Side-chain replacements in a minibinder against a bacterial SRPBCC family protein

A phenylalanine on a β-strand, flanked by aliphatic and charged side chains, marks the site addressed here on a bacterial SRPBCC family protein. The binder is an 88-residue miniprotein. All structures and effects on binding are computational judgements of a predicted interface, not measurements.

Target sequence: MSRTVTLAIELEAAEDAIFDLLRDPRNIPRWAPNFADAVDPEPGASKYLAVKAGQAFALRVVVEPKVRSVDYLREIAPGREGGAFLRVLPRPGGGSVVVMTIPTPPGGDPESARRVLRDELDRLATL

Starting binder: MARRELEVEEIDLDDLPDDAEEVVAVIRELISSESTGSSPYYLAADNVYLKARYIYIEEKSEKAKRLLELAEELILEYREEVERLERR

Modelled complex:
């Protein structure tokens, strides 16, 4: 069983427009409300406070501009981080592709993870 | 597209997650490719880059870092070639 699941979606928006949207995690509630209801910056680079269903958690965002990747990381256990990994790619003829990878926990259902990815990427495409 | 020759046989996979074998297998396949610009934008190379990032985040070892560096080199070479072709 794969420890991660990945889906991709094609968008008409340009690479830099999508990358700018993704690298600002304050946009997360617009396309991934199951991940966070709100995200606010905190002092320090890459640091945010996210809230989901009344529960706050620290969110660390890692951006790699050379490859247009964005990681959304949270502590999942003491000393361990996990989260979602995204990359923006060019599409021949114009537009872009977004690829998103999330882990499947041990014993988790990969099809449930794929449905989450599908819903989130579909919402991203409608922004 | 000129791909950089990478020696992936030298990466010791002991103690890495099972996904690391998939990443290495895909990298070897892509290095052996002679077709410039043949990769679609959601090809296995881009997928394995994100898997390599996951592996490194979960296990902050020198082996995982080296795997991520190889995957990054591959996608950076591909991106340079795509940008070159789009300027034509």
């Amino acid at each position: 069983m794969s420890r991660t699941v990945t889906l991709a979606i094609e968008l008409e928006a340009a690479e830099d427009a999508i990358f700018d949207l993704l690298r600002d995690p304050r946009n997360i509630p617009r396309w991934a409300p199951n991940f966070a209801d709100a995200v606010d910056p905190e002092p320090g680079a890459s640091k945010y406070l996210a809230v989901k269903a009344g529960q706050a958690f620290a969110l660390r965002v890692v951006v790699e501009p050379k490859v247009r990747s964005v990681d959304y990381l949270r502590e999942i256990a003491p000393g361990r981080e996990g989260g979602a990994f995204l990359r923006v790619l060019p599409r021949p003829g114009g537009g872009s592709v977004v690829v998103m990878t999330i882990p499947t926990p041990p014993g988790g259902d990969p099809e449930s993870a794929r449905r989450v990815l599908r819903d989130e990427l579909d919402r991203l495409a409608t922004l | 597209m000129a791909r950089r020759e990478l020696e992936v046989e030298e990466i010791d996979l002991d103690d890495l997650p099972d996904d690391a074998e998939e990443v290495v297998a895909v990298i070897r396949e892509l290095i052996s490719s002679e077709s410039t610009g043949s990769s679609p934008y959601y090809l296995a190379a881009d997928n394995v880059y994100l898997k390599a990032r996951y592996i490194y985040i979960e296990e902050k070892s020198e082996k995982a870092k080296r795997l991520l560096e190889l995957a990054e080199e591959l996608i950076l070479e591909y991106r340079e070639e795509v940008e070159r072709l789009e300027r034509r």

Initially, the binder's second helix lies across the target's sheet around F85 and R87, while its third helix meets the target loop bearing K66 and V67. Each candidate carries replacements in the binder and is compared with the baseline, the best design so far.

1. Y41L is predicted to be harmless. Neither tyrosine nor leucine at this loop position keeps a steady contact with the target, which probably explains the indifference. The starting design remains the baseline.

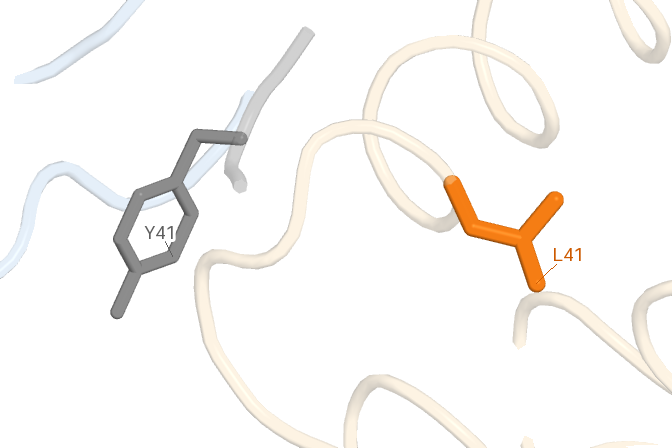
Y41L, with the old binder laid onto the new pose and no target residue near enough to draw; close-ups show old side chains in gray, new ones in orange and target residues in blue. Here and below, any dashes link polar atoms that lie close in one sampled model; the text goes by what most predictions agree on, which may be fewer bonds.

2. Y41S ranks about level with the baseline and is not kept. The tyrosine has no stable target contact to lose, but the serine variant cannot be placed reliably, so the comparison says little about structure.

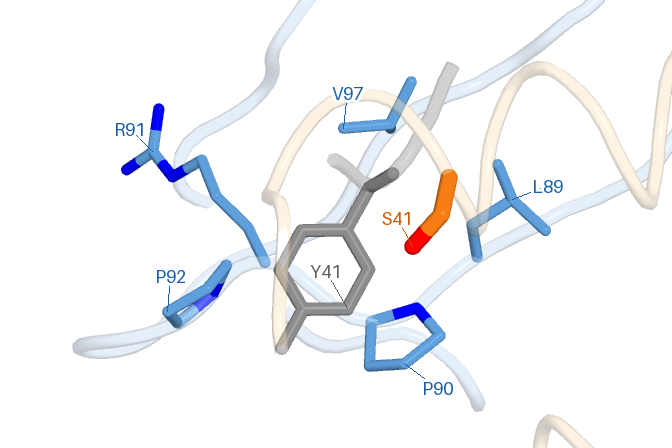
Y41S laid onto the earlier pose, near target L89, P90, R91, P92 and V97.

3. Y41D with L76D comes out behind in the prediction. L76, in the third helix, rests against target K66 and V67, and aspartate would suit the valine poorly. The variant's placement is uncertain, however, and neither replacement is isolated.

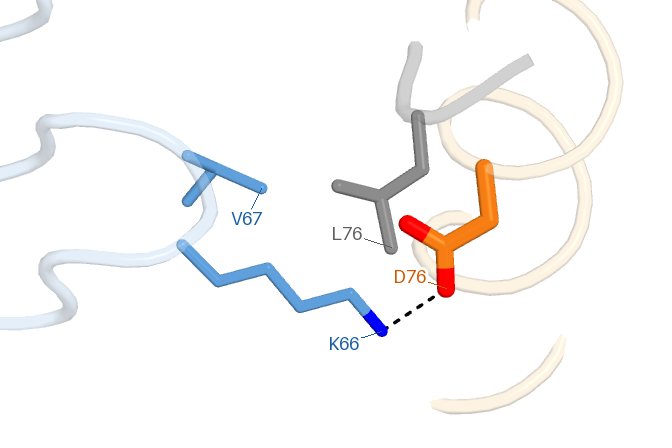
L76D beside target K66 and V67.

4. I57A ranks far higher and becomes the baseline. In the second helix, isoleucine touches target L73, E81 and F85. Alanine gives up L73, keeps the others and forms a backbone-to-backbone hydrogen bond with E81. Binder E58 gains contact with target I76 and a backbone hydrogen bond to R80, while binder D19 bonds to target T4. The smaller side chain seems to let the helix settle closer.

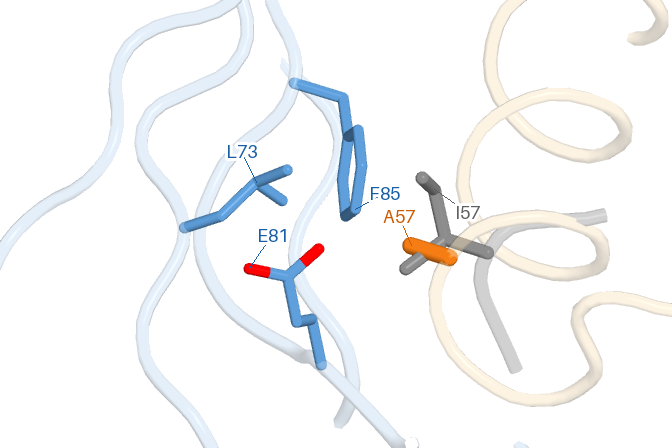
I57A among target L73, E81 and F85.

5. A57V is predicted to be very harmful. Valine regains target L73, but the backbone bond to E81 disappears, along with the new contacts of binder E58 and D19. Valine and isoleucine both branch at the β-carbon, and that bulk probably holds the main chains apart. Alanine stays.

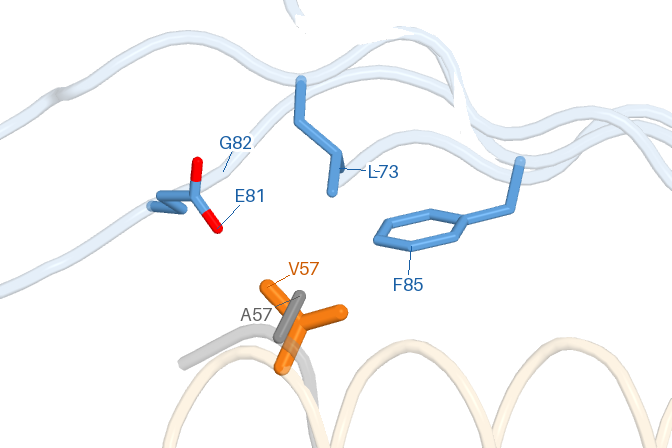
A57V among target L73, E81, G82 and F85.

6. D46T is predicted to be helpful and is carried forward. In the second helix, aspartate forms a salt bridge with target R87 and touches L89. Threonine hydrogen-bonds to R87 instead and lies against R87, L89 and V99, so its methyl group may suit this partly nonpolar patch. The pose also shifts: binder D19 loses target T4, binder R4 pairs backbones with target E10, and binder E5 meets target L7.

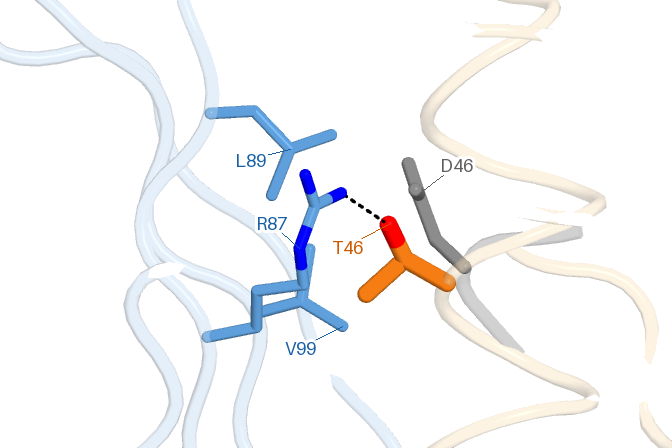
D46T with target R87, L89 and V99.

7. M1R with Y54A comes out ahead in the prediction, and both enter the baseline. Position 1 has no steady target contact before or after. In the second helix, Y54 touches target T4, F85 and P103, whereas alanine keeps only F85. Binder T46 also loses target L89, and binder K60 its salt bridge with target E81. These losses do not explain the gain, and neither replacement can be credited alone.

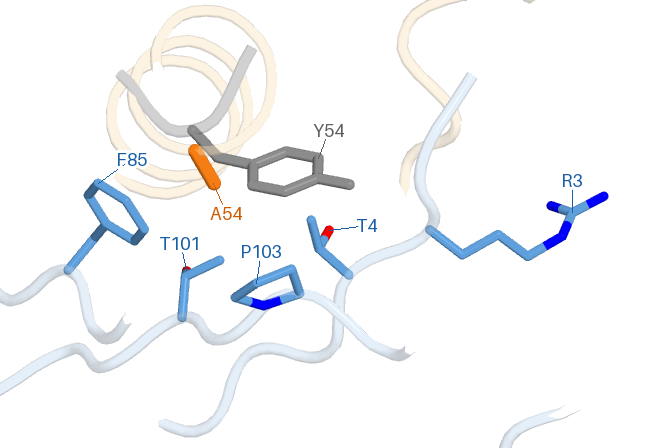
Y54A with target R3, T4, F85, T101 and P103.

8. E10R with L50F ranks far lower. The binder's loop residue E10 loses its salt bridge with target R114, as expected from a charge reversal. In the second helix, L50 nestles against target F85, L86, R87 and V99; phenylalanine loses V99. The pose moves, breaking hydrogen bonds from binder T46 to target R87 and binder K51 to target T6. Either replacement could be responsible.

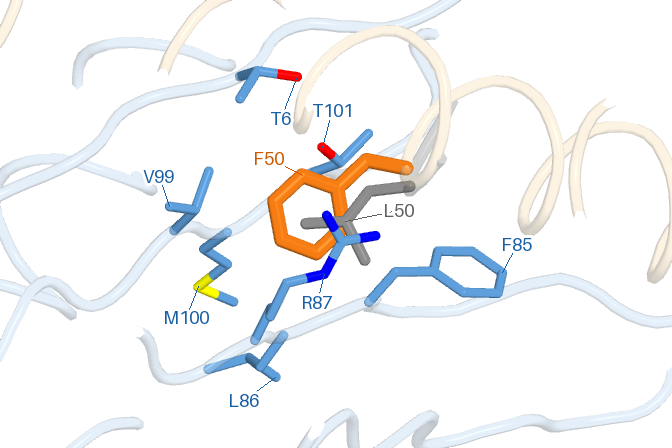
L50F amid target T6, F85, L86, R87, V99 and T101.

9. G37P with K51D is predicted to be harmful. Loop position 37 makes no lasting target contact either way. K51, in the second helix, hydrogen-bonds to target T4 and T6, but the shorter aspartate holds only T4, and binder E58 loses its backbone bond to target R80. Lost reach may matter, though so may proline's stiffening of the loop.

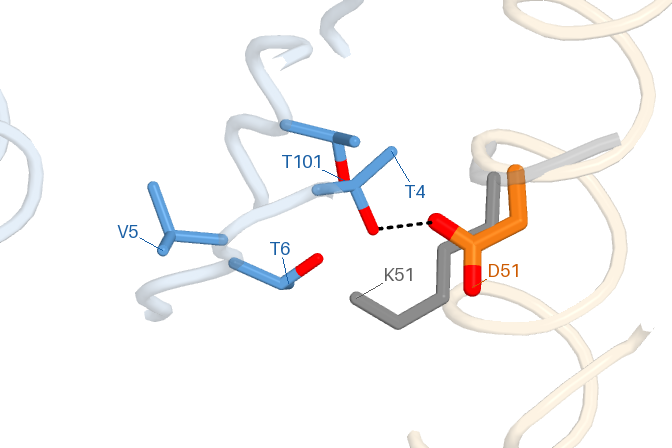
K51D facing target T4, V5, T6 and T101.

10. E10A with L50Y falls far behind in the prediction. Alanine cannot form the salt bridge with target R114, and tyrosine brings a large, polar-tipped ring to the leucine's place beside target F85 and V99. No dependable pose emerges, and the two effects cannot be separated.

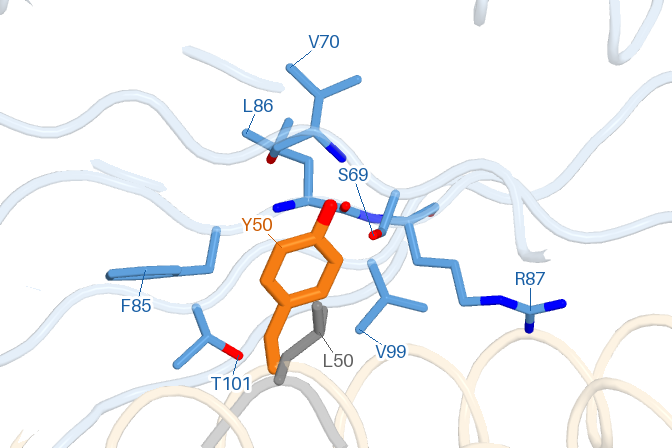
L50Y laid onto the earlier pose, near target S69, F85, L86, R87, V99 and T101.

11. L76E ranks lower. Leucine covers target V67, while glutamate keeps no steady contact, even with target K66 nearby. Together with the earlier aspartate variant, this suggests that nonpolar contact is worth more here than an acidic group.

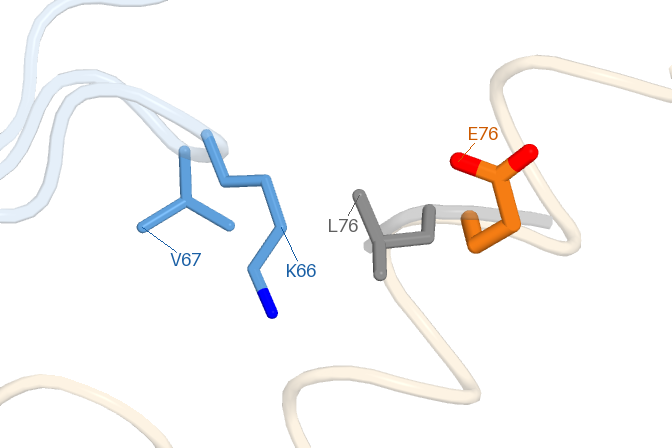
L76E beside target K66 and V67.

12. For R79Q, the predicted effect is harmful. Both side chains hydrogen-bond from the third helix to the backbone of target K66, and glutamine adds a bond to target R87. Binder T46 and K60 also regain their lost contacts. The contacts do not account for the decline, and arginine stays.

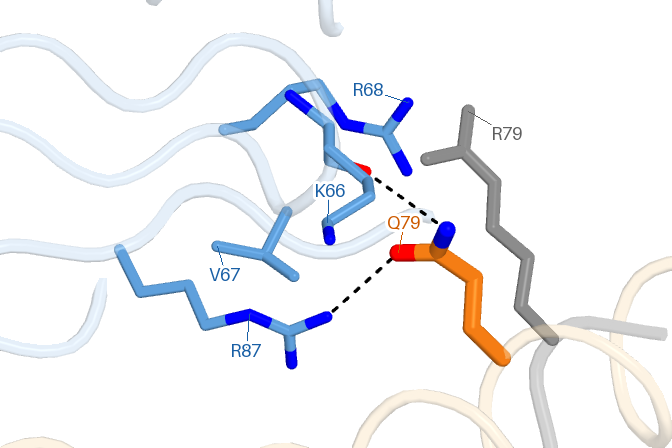
R79Q with target K66, V67, R68 and R87.

13. N47S comes out behind in the prediction. Asparagine hydrogen-bonds from the second helix to target T6, which serine only grazes, presumably because it is too short. Farther off, binder E5 loses target L7 and binder E58 its backbone bond to target R80.

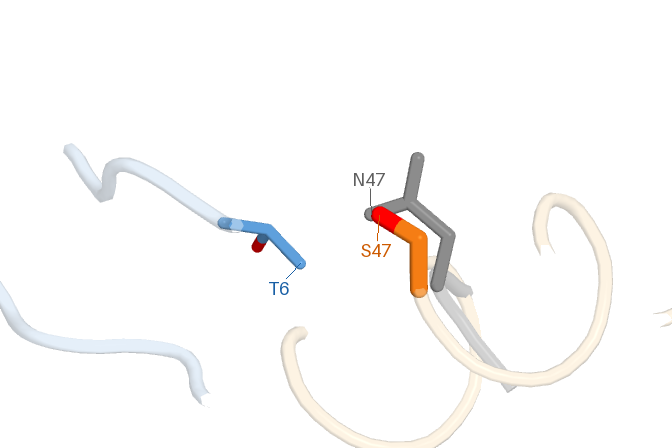
N47S opposite target T6.

14. S39I ranks lower. The loop serine just brushes target P90 and P92, whereas isoleucine presses against P92. The pose shifts, and binder R4 and L6 lose their backbone pairing with target E10 and A8. The nonpolar gain seems not to repay that disruption.

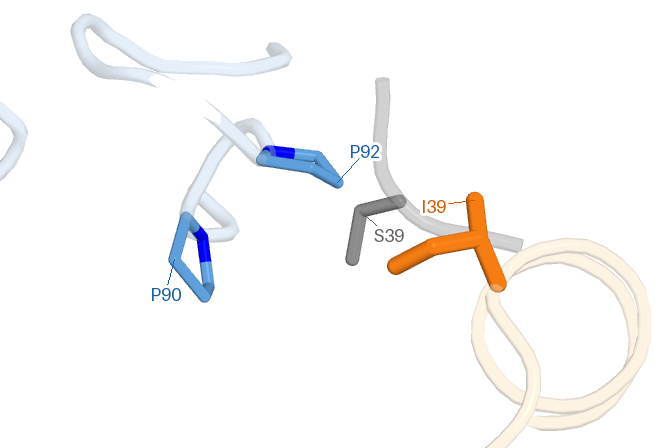
S39I next to target P90 and P92.

15. L50Y on its own is predicted to be severely harmful. Tyrosine keeps target F85 and reaches T101 but abandons L86, R87 and V99. As the binder moves, its R4 and E5 lose their hold on target E10, L7 and R118. The ring appears not to fit, and needs no change at binder E10 to do the damage.

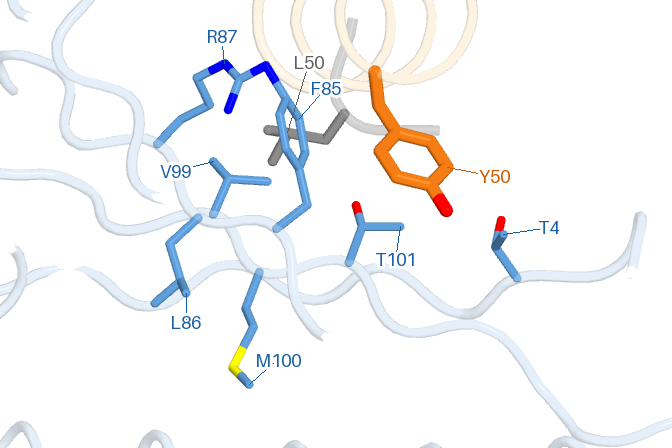
L50Y amid target F85, L86, R87, V99 and T101.

16. L50F on its own also ranks far lower. Leucine's seat between target F85 and V99 gives way to an uncertain placement of the binder. Phenylalanine lacks tyrosine's hydroxyl, so size or shape is the likelier shared problem.

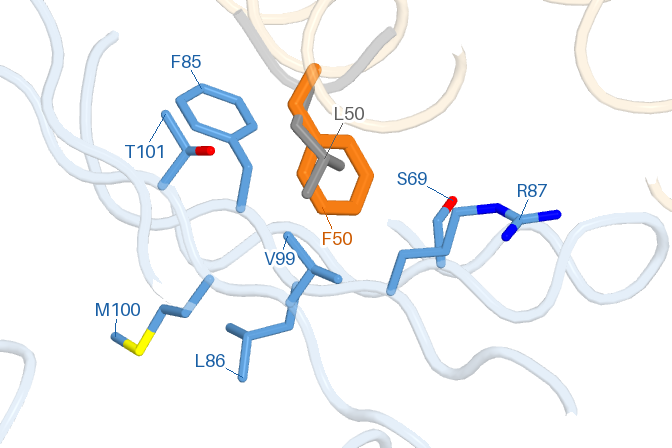
L50F amid target S69, F85, L86, R87, V99 and T101.

17. L50I with A54K comes out far behind in the prediction. Isoleucine keeps target F85 and V99 and adds T101, but loses L86 and R87; lysine touches target T4 as well as F85. The pose shifts, again costing the contacts of binder R4 and E5. Altered branching at 50 or added length at 54 could each be the cause.

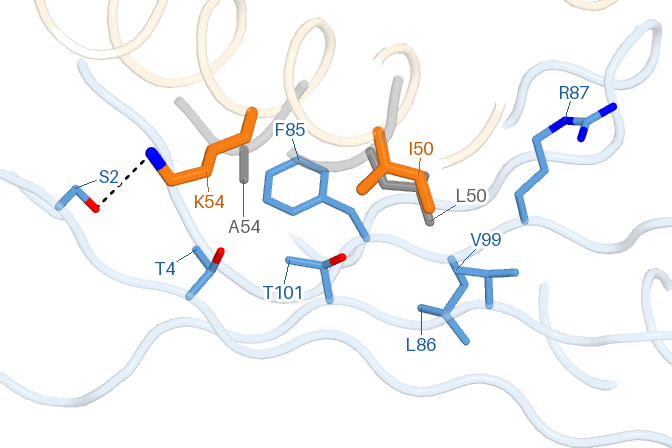
L50I and A54K with target T4, F85, L86, R87, V99 and T101.

The best design overall is candidate 7, which carries M1R, D46T, Y54A and I57A. It ranks far above the start, and its interface is predicted with confidence.

Final binder: RARRELEVEEIDLDDLPDDAEEVVAVIRELISSESTGSSPYYLAATNVYLKARAIYAEEKSEKAKRLLELAEELILEYREEVERLERR

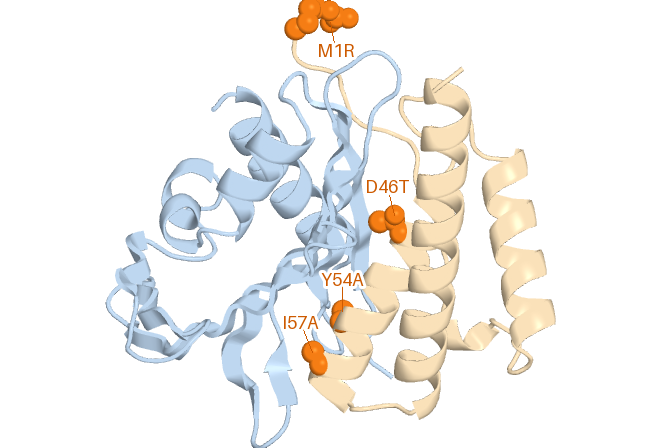
The final complex, with the target pale blue, the binder pale orange and side chains that differ from the start as orange spheres.

The predictions favor a second helix that sits close to the target's sheet. Binder position 50 is best served by leucine against target F85 and V99, and position 57 by alanine, which allows backbone bonding with target E81. Alanine also fits at 54, though it is never tested alone. Threonine is preferred to aspartate at 46, beside target R87. Polar side chains with enough reach hold the edges: binder N47 and K51 meet target T6, and binder R53 and E58 form salt bridges with target D71 and R80.

Outside that helix, the predictions favor binder L76 against target V67 and binder R79 beside target K66. They also favor keeping the binder's N-terminal segment paired with the target strand at A8 and E10, with binder E5 and E10 near target R118 and R114. Position 41 tolerates leucine and, less certainly, serine. The replacements to avoid are aromatic rings at 50, β-branched residues at 57, acids at 76, serine at 47, glutamine at 79 and isoleucine at 39.